Engineer: The target is a DUF4326 domain-containing protein from Roseomonas. Its site combines a helical face with neighbouring loops, and the binder is a nanobody.

Target: MTTTIHNLKREALRPGDVRIDRRTEFGNPFVLGRDGTRAEVIAQFEAAERARLADPKTGAARRAKVRAMHGRRLFCWCAPLPCHGNVYARLAAELVQAEGEAKP

Starting binder: QVQLQESGGGLVQAGGSLRLSCAASGFTLSEYFMGWYRQAPGKEREFVAWIFSTGETNYADSVKGRFTISRDNAKNTVYLQMNSLKPEDTAVYYCARLDFPSYPNYTYWGQGTQVTVSS

Here is the predicted structure of the unmutated complex.
Amino acid sequence: MTTTIHNLKREALRPGDVRIDRRTEFGNPFVLGRDGTRAEVIAQFEAAERARLADPKTGAARRAKVRAMHGRRLFCWCAPLPCHGNVYARLAAELVQAEGEAKP
Amino acid sequence: QVQLQESGGGLVQAGGSLRLSCAASGFTLSEYFMGWYRQAPGKEREFVAWIFSTGETNYADSVKGRFTISRDNAKNTVYLQMNSLKPEDTAVYYCARLDFPSYPNYTYWGQGTQVTVSS
């Protein structure tokens, strides 16, 4: 199962797809210009998301949500340009792999 | 109501230090990323730093090593310690709650505090 990134302008949503745009809890709140270049904004998002995943109070719930993205279609406005969807795809794969290694 | 009140700004000579405070009300500060932004005259507001409850921080490259963001959860307050100040640090400094994720995508802003660094 491969997590893929899709553009809301180009494709219709289907059951099981995950919206990751700013109208959802998975949006990237960092803004081009104000928060840096595209690469810097994405790096800021990854740093922030990793901090949220590590939160001792809320991180377990967040990890479960991000893990569930693995193998699904993630929808934003920026694909195929690099975006925070690429971060989620990597983080989801990491979380699934970590779970598999911990279980017999 | 979400409210953010900055204080601690002022006039300081280059090389000096200031500590900004941001008192938050209407929400529990430790549940959110809290940040500092600044806006110099005629420029867009720009990122300075953020902090999360885990102690994780992030800084703009222009302030790394000189500025330190911190918080006191018991006082529901975020701080920005600014050292080795330069004239280019002159700006109105804004405390922000980064709603993350949000709909609509809001950042809540304080009213701002002026920092002026003379050469």

How do they meet?

Analyst: With each chain numbered sequentially, binder F33, W50 and F52 lie against the target helix around A48 and A51. Framework Y37 and F47 meet target R34 and D35, while CDR3 reaches the target loop from R23 to F30. All structures and binding effects here are computed, not measured.

Engineer: Is binding preserved in the first round, with S102A?

Analyst: Preserved and improved, the predictions say. In CDR3, serine only grazes target R22, whereas alanine rests on target P29, although binder F100 loses target F30. A methyl group plausibly suits the nonpolar proline ring. This becomes the baseline.

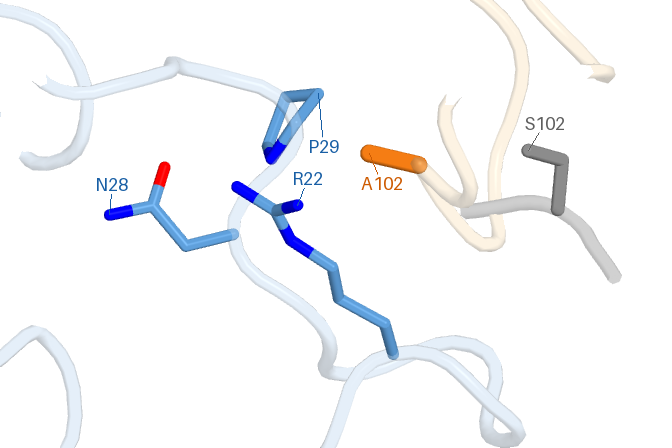
S102A near target R22, N28 and P29, with the old side chain gray, the new one orange and target residues blue. In every panel, a dashed line is a polar contact in that particular model; some don't hold up in repeat predictions, and the text doesn't count them.

Engineer: What does F33L+T54D do to affinity?

Analyst: It sharply reduces predicted affinity, leaving no reliable pose. In the baseline, F33 in CDR1 contacts target A48 and R52, and T54 in CDR2 contacts target D55. Losing the ring or bringing two acids together could each be responsible.

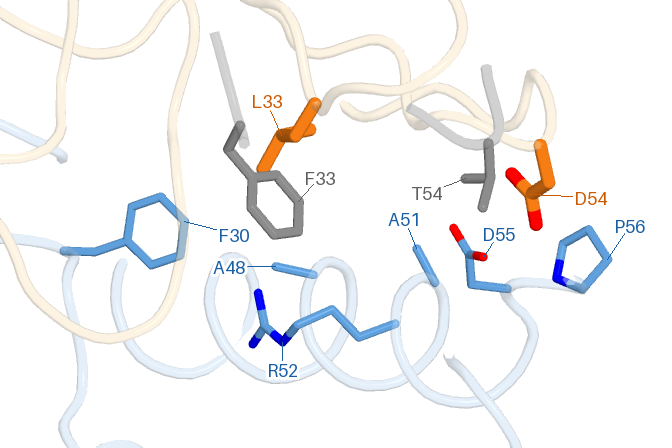
F33L+T54D with target A48, R52 and D55.

Engineer: Does W50M undermine what the baseline does well?

Analyst: Yes, severely, in the model, and no clear binding mode emerges. This CDR2 tryptophan spans target F30, A47 and A48, a nonpolar patch that slender, flexible methionine probably cannot cover.

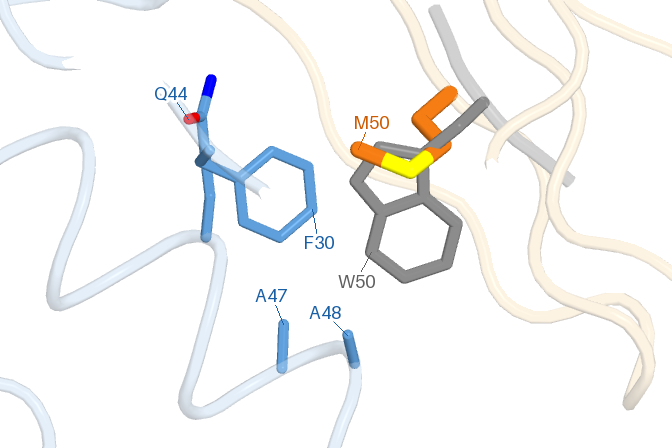
W50M with target F30, Q44, A47 and A48.

Engineer: Does binding get worse or better with F33L+A102S?

Analyst: Much worse, as predicted, with the pose uncertain. The binder gives up its ring against target A48 and R52 and its alanine against target P29. Restoring serine merely undoes the first round, so the size of the loss suggests leucine hurts too.

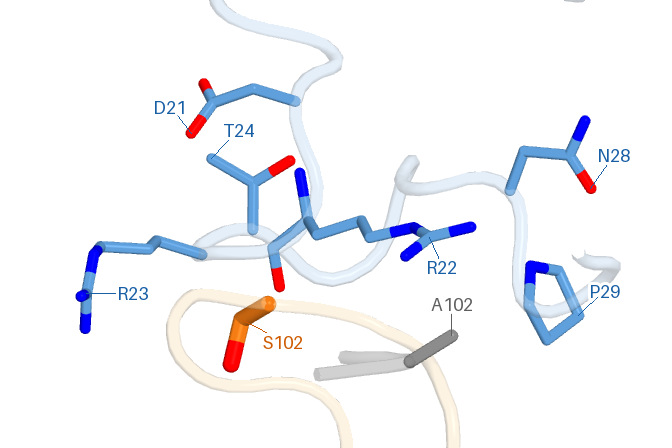
A102S overlaid on the baseline pose, near target R22, N28 and P29.

Engineer: How does binding shift, if at all, with F100Y+A102W?

Analyst: Computed binding shifts far downward, and the binder cannot be placed reliably. Baseline F100 lies against target P29 and R52, with binder A102 also on that proline. An added hydroxyl or a bulky indole may crowd this spot, but their effects cannot be separated.

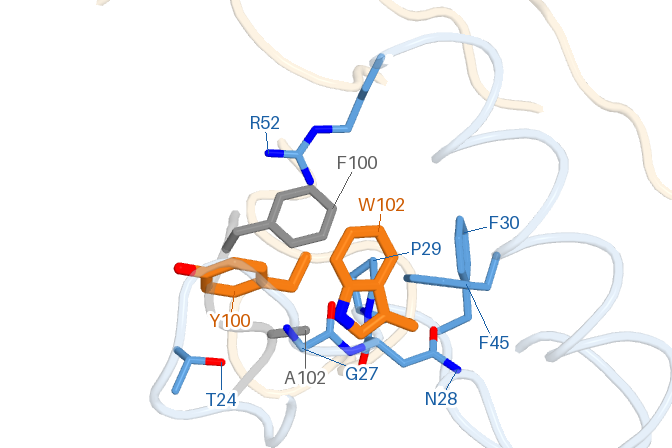
F100Y+A102W overlaid on the baseline pose, with target P29, F30 and R52.

Engineer: Is the target bound less tightly after N58H?

Analyst: Yes, less tightly, by prediction. The CDR2 asparagine only brushes target Q44, and the variant has no dependable pose, so the contacts do not explain the loss.

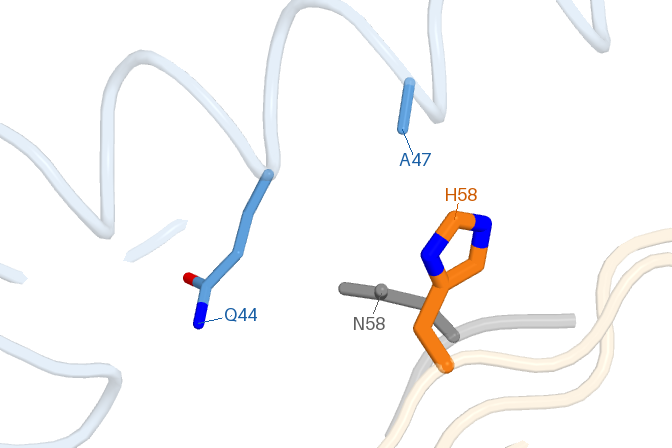
N58H beside target Q44 and A47.

Engineer: Is binding preserved in the P101G variant?

Analyst: Preserved and greatly improved, in the model. Proline leans on target R22, while glycine just skims target T24. The gains lie elsewhere: binder F100 regains target F30, binder A102 meets target T24, and binder Y106 hydrogen-bonds to the backbone of target R22. Glycine's freer backbone may let CDR3 settle against the loop. This is the new baseline.

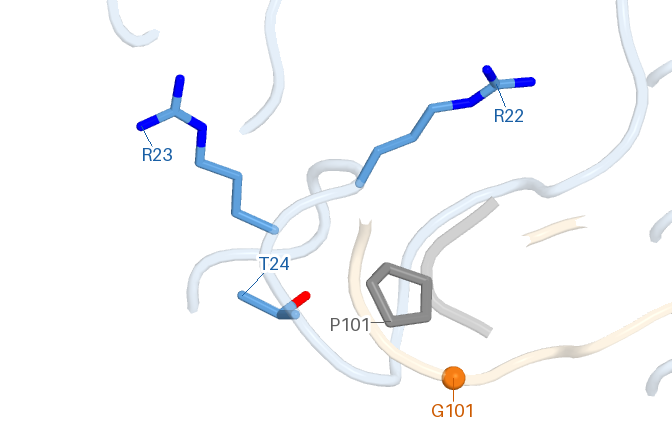
P101G with target R22, R23 and T24.

Engineer: What does N58A do to affinity?

Analyst: It greatly reduces expected affinity, and no convincing pose remains. In this baseline, binder N58 hydrogen-bonds to target Q44. Alanine is probably too small to replace that bond with useful packing.

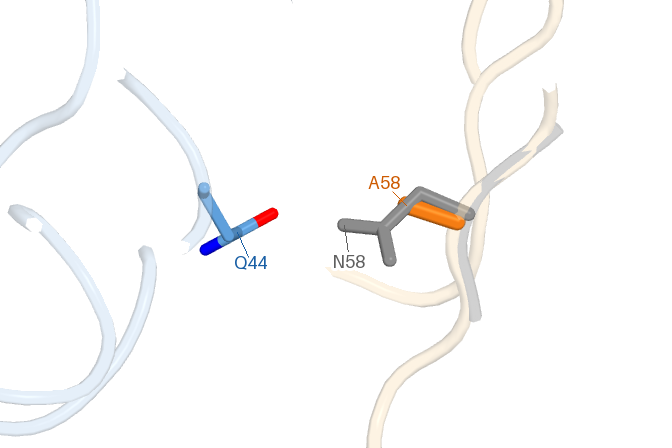
N58A beside target Q44.

Engineer: Does F52K undermine the baseline?

Analyst: Yes, predicted binding falls steeply, with the placement unresolved. Binder F52 covers target A51, R52 and D55. Lysine could pair with the aspartate, but its charge may be unwelcome beside the arginine and the nonpolar alanine.

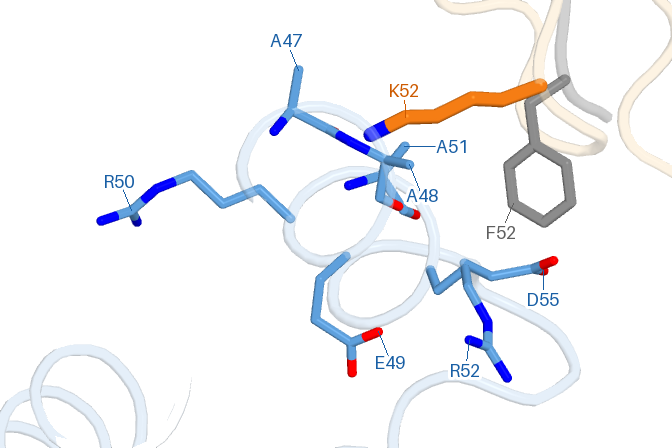
F52K overlaid on the baseline pose, with target A51, R52 and D55.

Engineer: Is binding worse or better with Y106D?

Analyst: Far worse, the model suggests, and it offers no trustworthy pose. Besides its backbone hydrogen bond, this CDR3 tyrosine presses against target R22 and P29. A short, charged aspartate presumably cannot supply that broad surface.

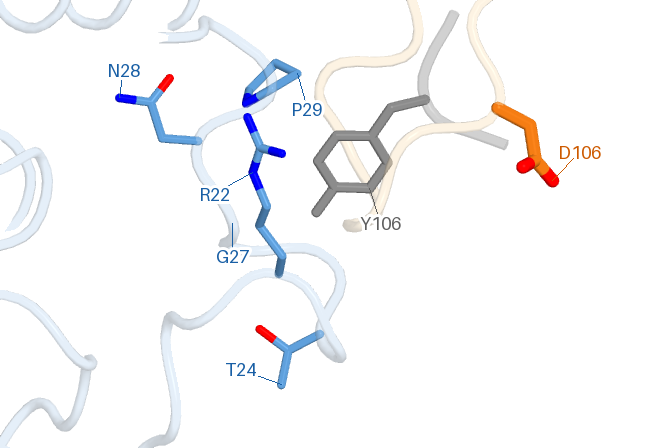
Y106D overlaid on the baseline pose, near target R22 and P29.

Engineer: How does binding shift with F52A+T107F?

Analyst: Upward, by prediction. Binder A52 keeps only a faint touch on target A51. In CDR3, position 107 trades a hydrogen bond to target R34 for packing across target P29, F30 and R34. Binder W50 gains target Q44 and binder L98 gains target F30, while binder A102 loses target T24 and binder Y103 loses a backbone hydrogen bond to target R22. The new ring may outweigh those losses, though neither substitution is isolated. Both enter the baseline.

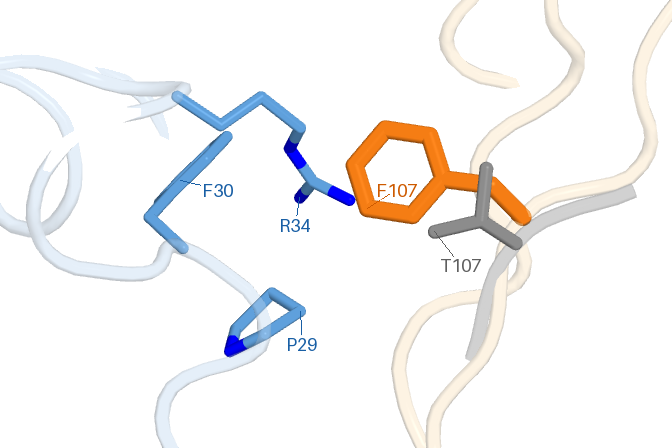
T107F with target P29, F30 and R34.

Engineer: Is the target held less tightly after T54A+N58F?

Analyst: No, more tightly, as modelled. Binder A54 contacts target D55 as threonine does. Binder N58 hardly reaches target Q44 in this baseline, whereas phenylalanine lies on target Q44 and A47. Fuller coverage of the helix may help, but the gain belongs to the pair, and both carry forward.

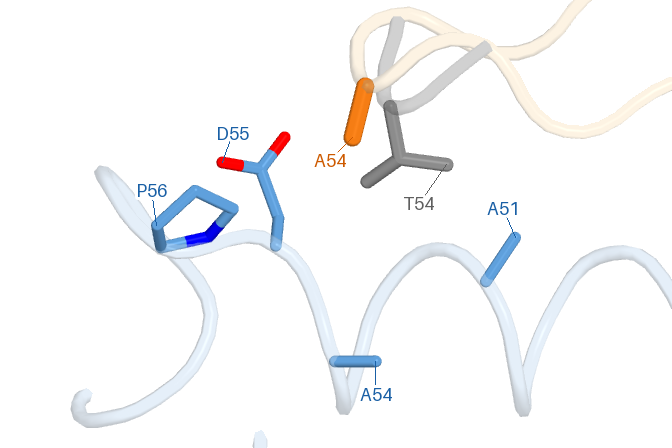
T54A with target A51, A54, D55 and P56.

Engineer: Is binding preserved with P104Q?

Analyst: No, predicted binding is greatly reduced, without a settled pose. This CDR3 proline scarcely meets target R22 and R23, so contacts explain little. Its rigidity may maintain the loop's shape.

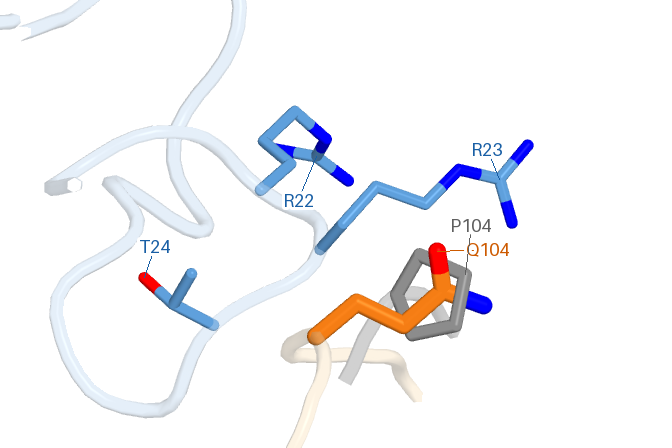
P104Q overlaid on the baseline pose, near target R22, R23 and T24.

Engineer: What does F58L+Y106R do to affinity?

Analyst: It lowers computed affinity a great deal. Leucine still reaches target Q44 and A47, but arginine makes no lasting contact where tyrosine covers target R22 and P29. Binder E44 also loses target G33 and R34, and target F30 loses binder W50 while gaining binder F100. Replacing a ring with a positive charge near target R22 is a plausible cause.

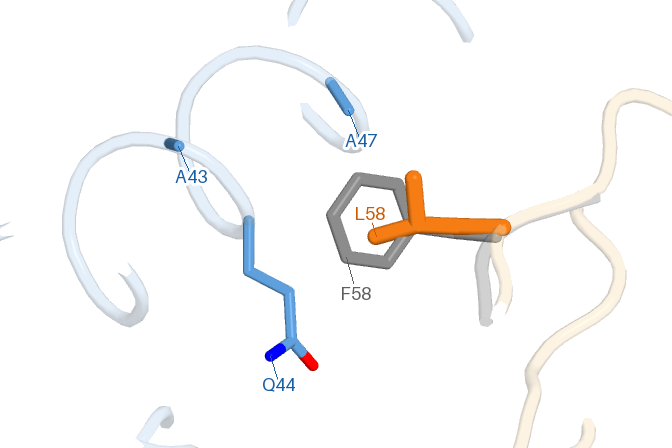
F58L with target A43, Q44 and A47.

Engineer: Does F58L+Y103H undermine the baseline?

Analyst: Yes, it is predicted to weaken binding. Leucine again keeps target Q44 and A47. Binder Y103 spreads over target R23, T24 and E25, whereas histidine only grazes that arginine. Binder L98 loses target P29, though binder F100 gains target F30. The smaller ring at 103 may cover too little, but leucine could contribute.

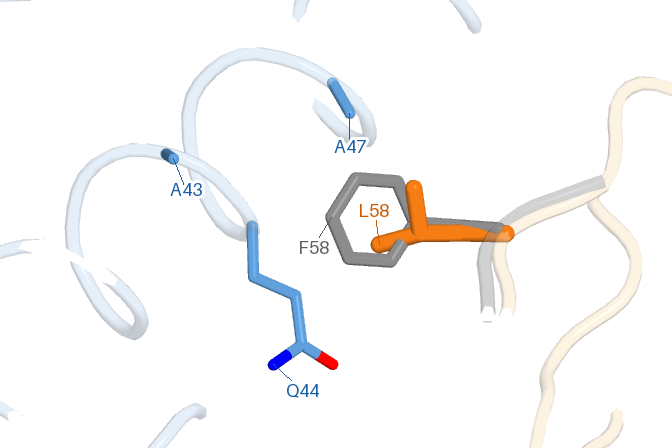
F58L beside target A43, Q44 and A47.

Engineer: Does binding get worse or better with F33Y?

Analyst: Much worse, according to the model. Tyrosine stays on target A48 and hydrogen-bonds to its backbone, but loses target R52. Binder W50, A54 and E56 lose their packing on target Q44, D55 and A51, respectively, although binder Y106 gains target T24 and G27. Accommodating the hydroxyl seems to disturb CDR2's fit along the helix.

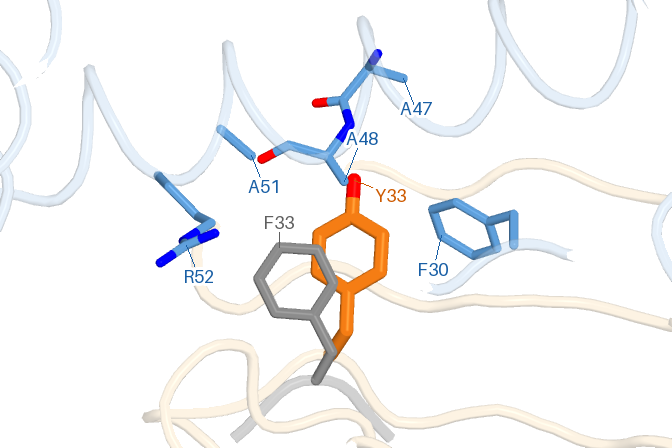
F33Y with target A48, A51 and R52.

Engineer: Which way does binding shift with S53D+Y106L?

Analyst: Far downward, in the predictions. In CDR2, serine's hydrogen bond to target D55 gives way to two neighbouring negative charges. Leucine fails to keep tyrosine's hold on target R22 and P29, and binder L98 and F107 also leave that proline, though binder F100 gains target F30. Repulsion and lost packing could both matter.

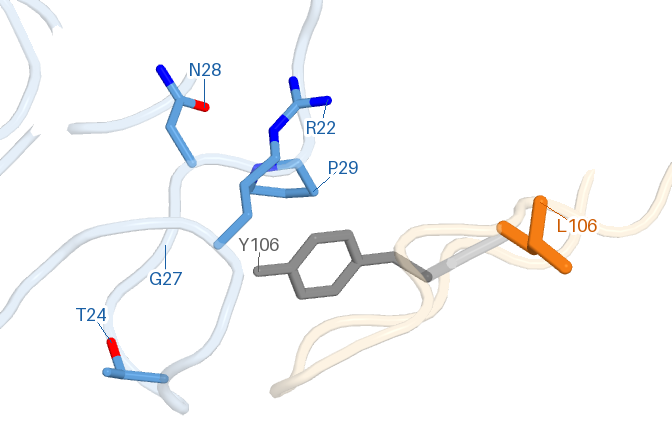
Y106L with target R22, G27 and P29.

Engineer: Is the target bound less tightly after Y106F+F107Y?

Analyst: No, about equally tightly, as computed. Binder F106 keeps target R22 and P29, suggesting the ring matters more than the hydroxyl. Binder Y107 adds a hydrogen bond to target R34 but leaves target P29 and F30. Binder Y103 gains a hydrogen bond to target R23, while binder W50 loses target F30. These exchanges appear to balance, and the baseline stays.

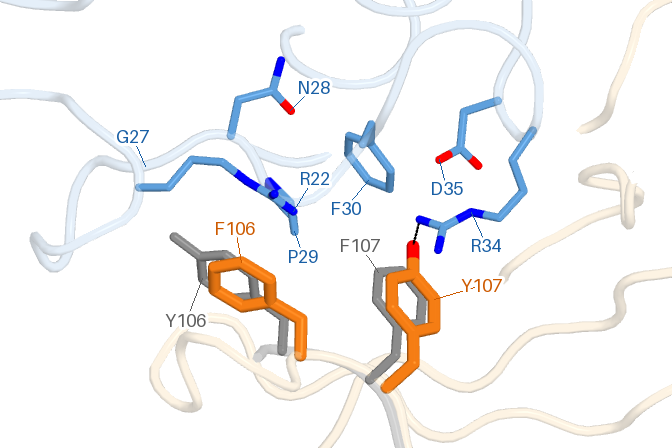
Y106F+F107Y with target R22, P29, F30 and R34.

Engineer: Which design ranks best overall?

Analyst: The one carrying F52A+T54A+N58F+P101G+S102A+T107F. It is predicted to bind far better than the start, with a confidently modelled interface.

Its sequence: QVQLQESGGGLVQAGGSLRLSCAASGFTLSEYFMGWYRQAPGKEREFVAWIASAGETFYADSVKGRFTISRDNAKNTVYLQMNSLKPEDTAVYYCARLDFGAYPNYFYWGQGTQVTVSS

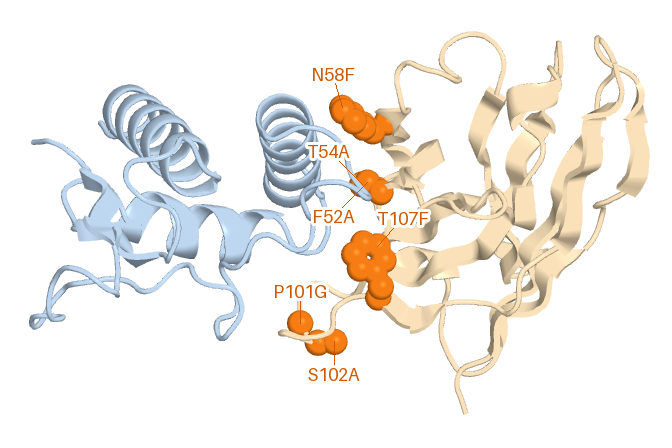
The final complex, with the target pale blue, the binder pale orange and side chains that differ from the start as orange spheres.

Engineer: What does this target want from a binder?

Analyst: Along the target helix, the predictions favor aromatic packing from binder F33, W50 and F58. Nearby, binder S53 offers target D55 a neutral hydrogen-bond partner, and alanine is accommodated at 52 and 54 alongside the accompanying substitutions. Framework Y37, E44, F47 and W109 hold the target loop around R34, though no round varies them.

In CDR3, they favor L98 and rings at 100, 106 and 107 gathered around target P29, with binder Y103 across target R23 to E25. Glycine at 101, alanine at 102 and proline at 104 probably help position those side chains.

They disfavor charge at binder 52 or 106, a hydroxyl on the ring at 33, methionine at 50, alanine or histidine at 58, and glutamine at 104. Acids facing target D55 and bulk at binder 102 also look unfavorable, though that evidence comes only from paired substitutions.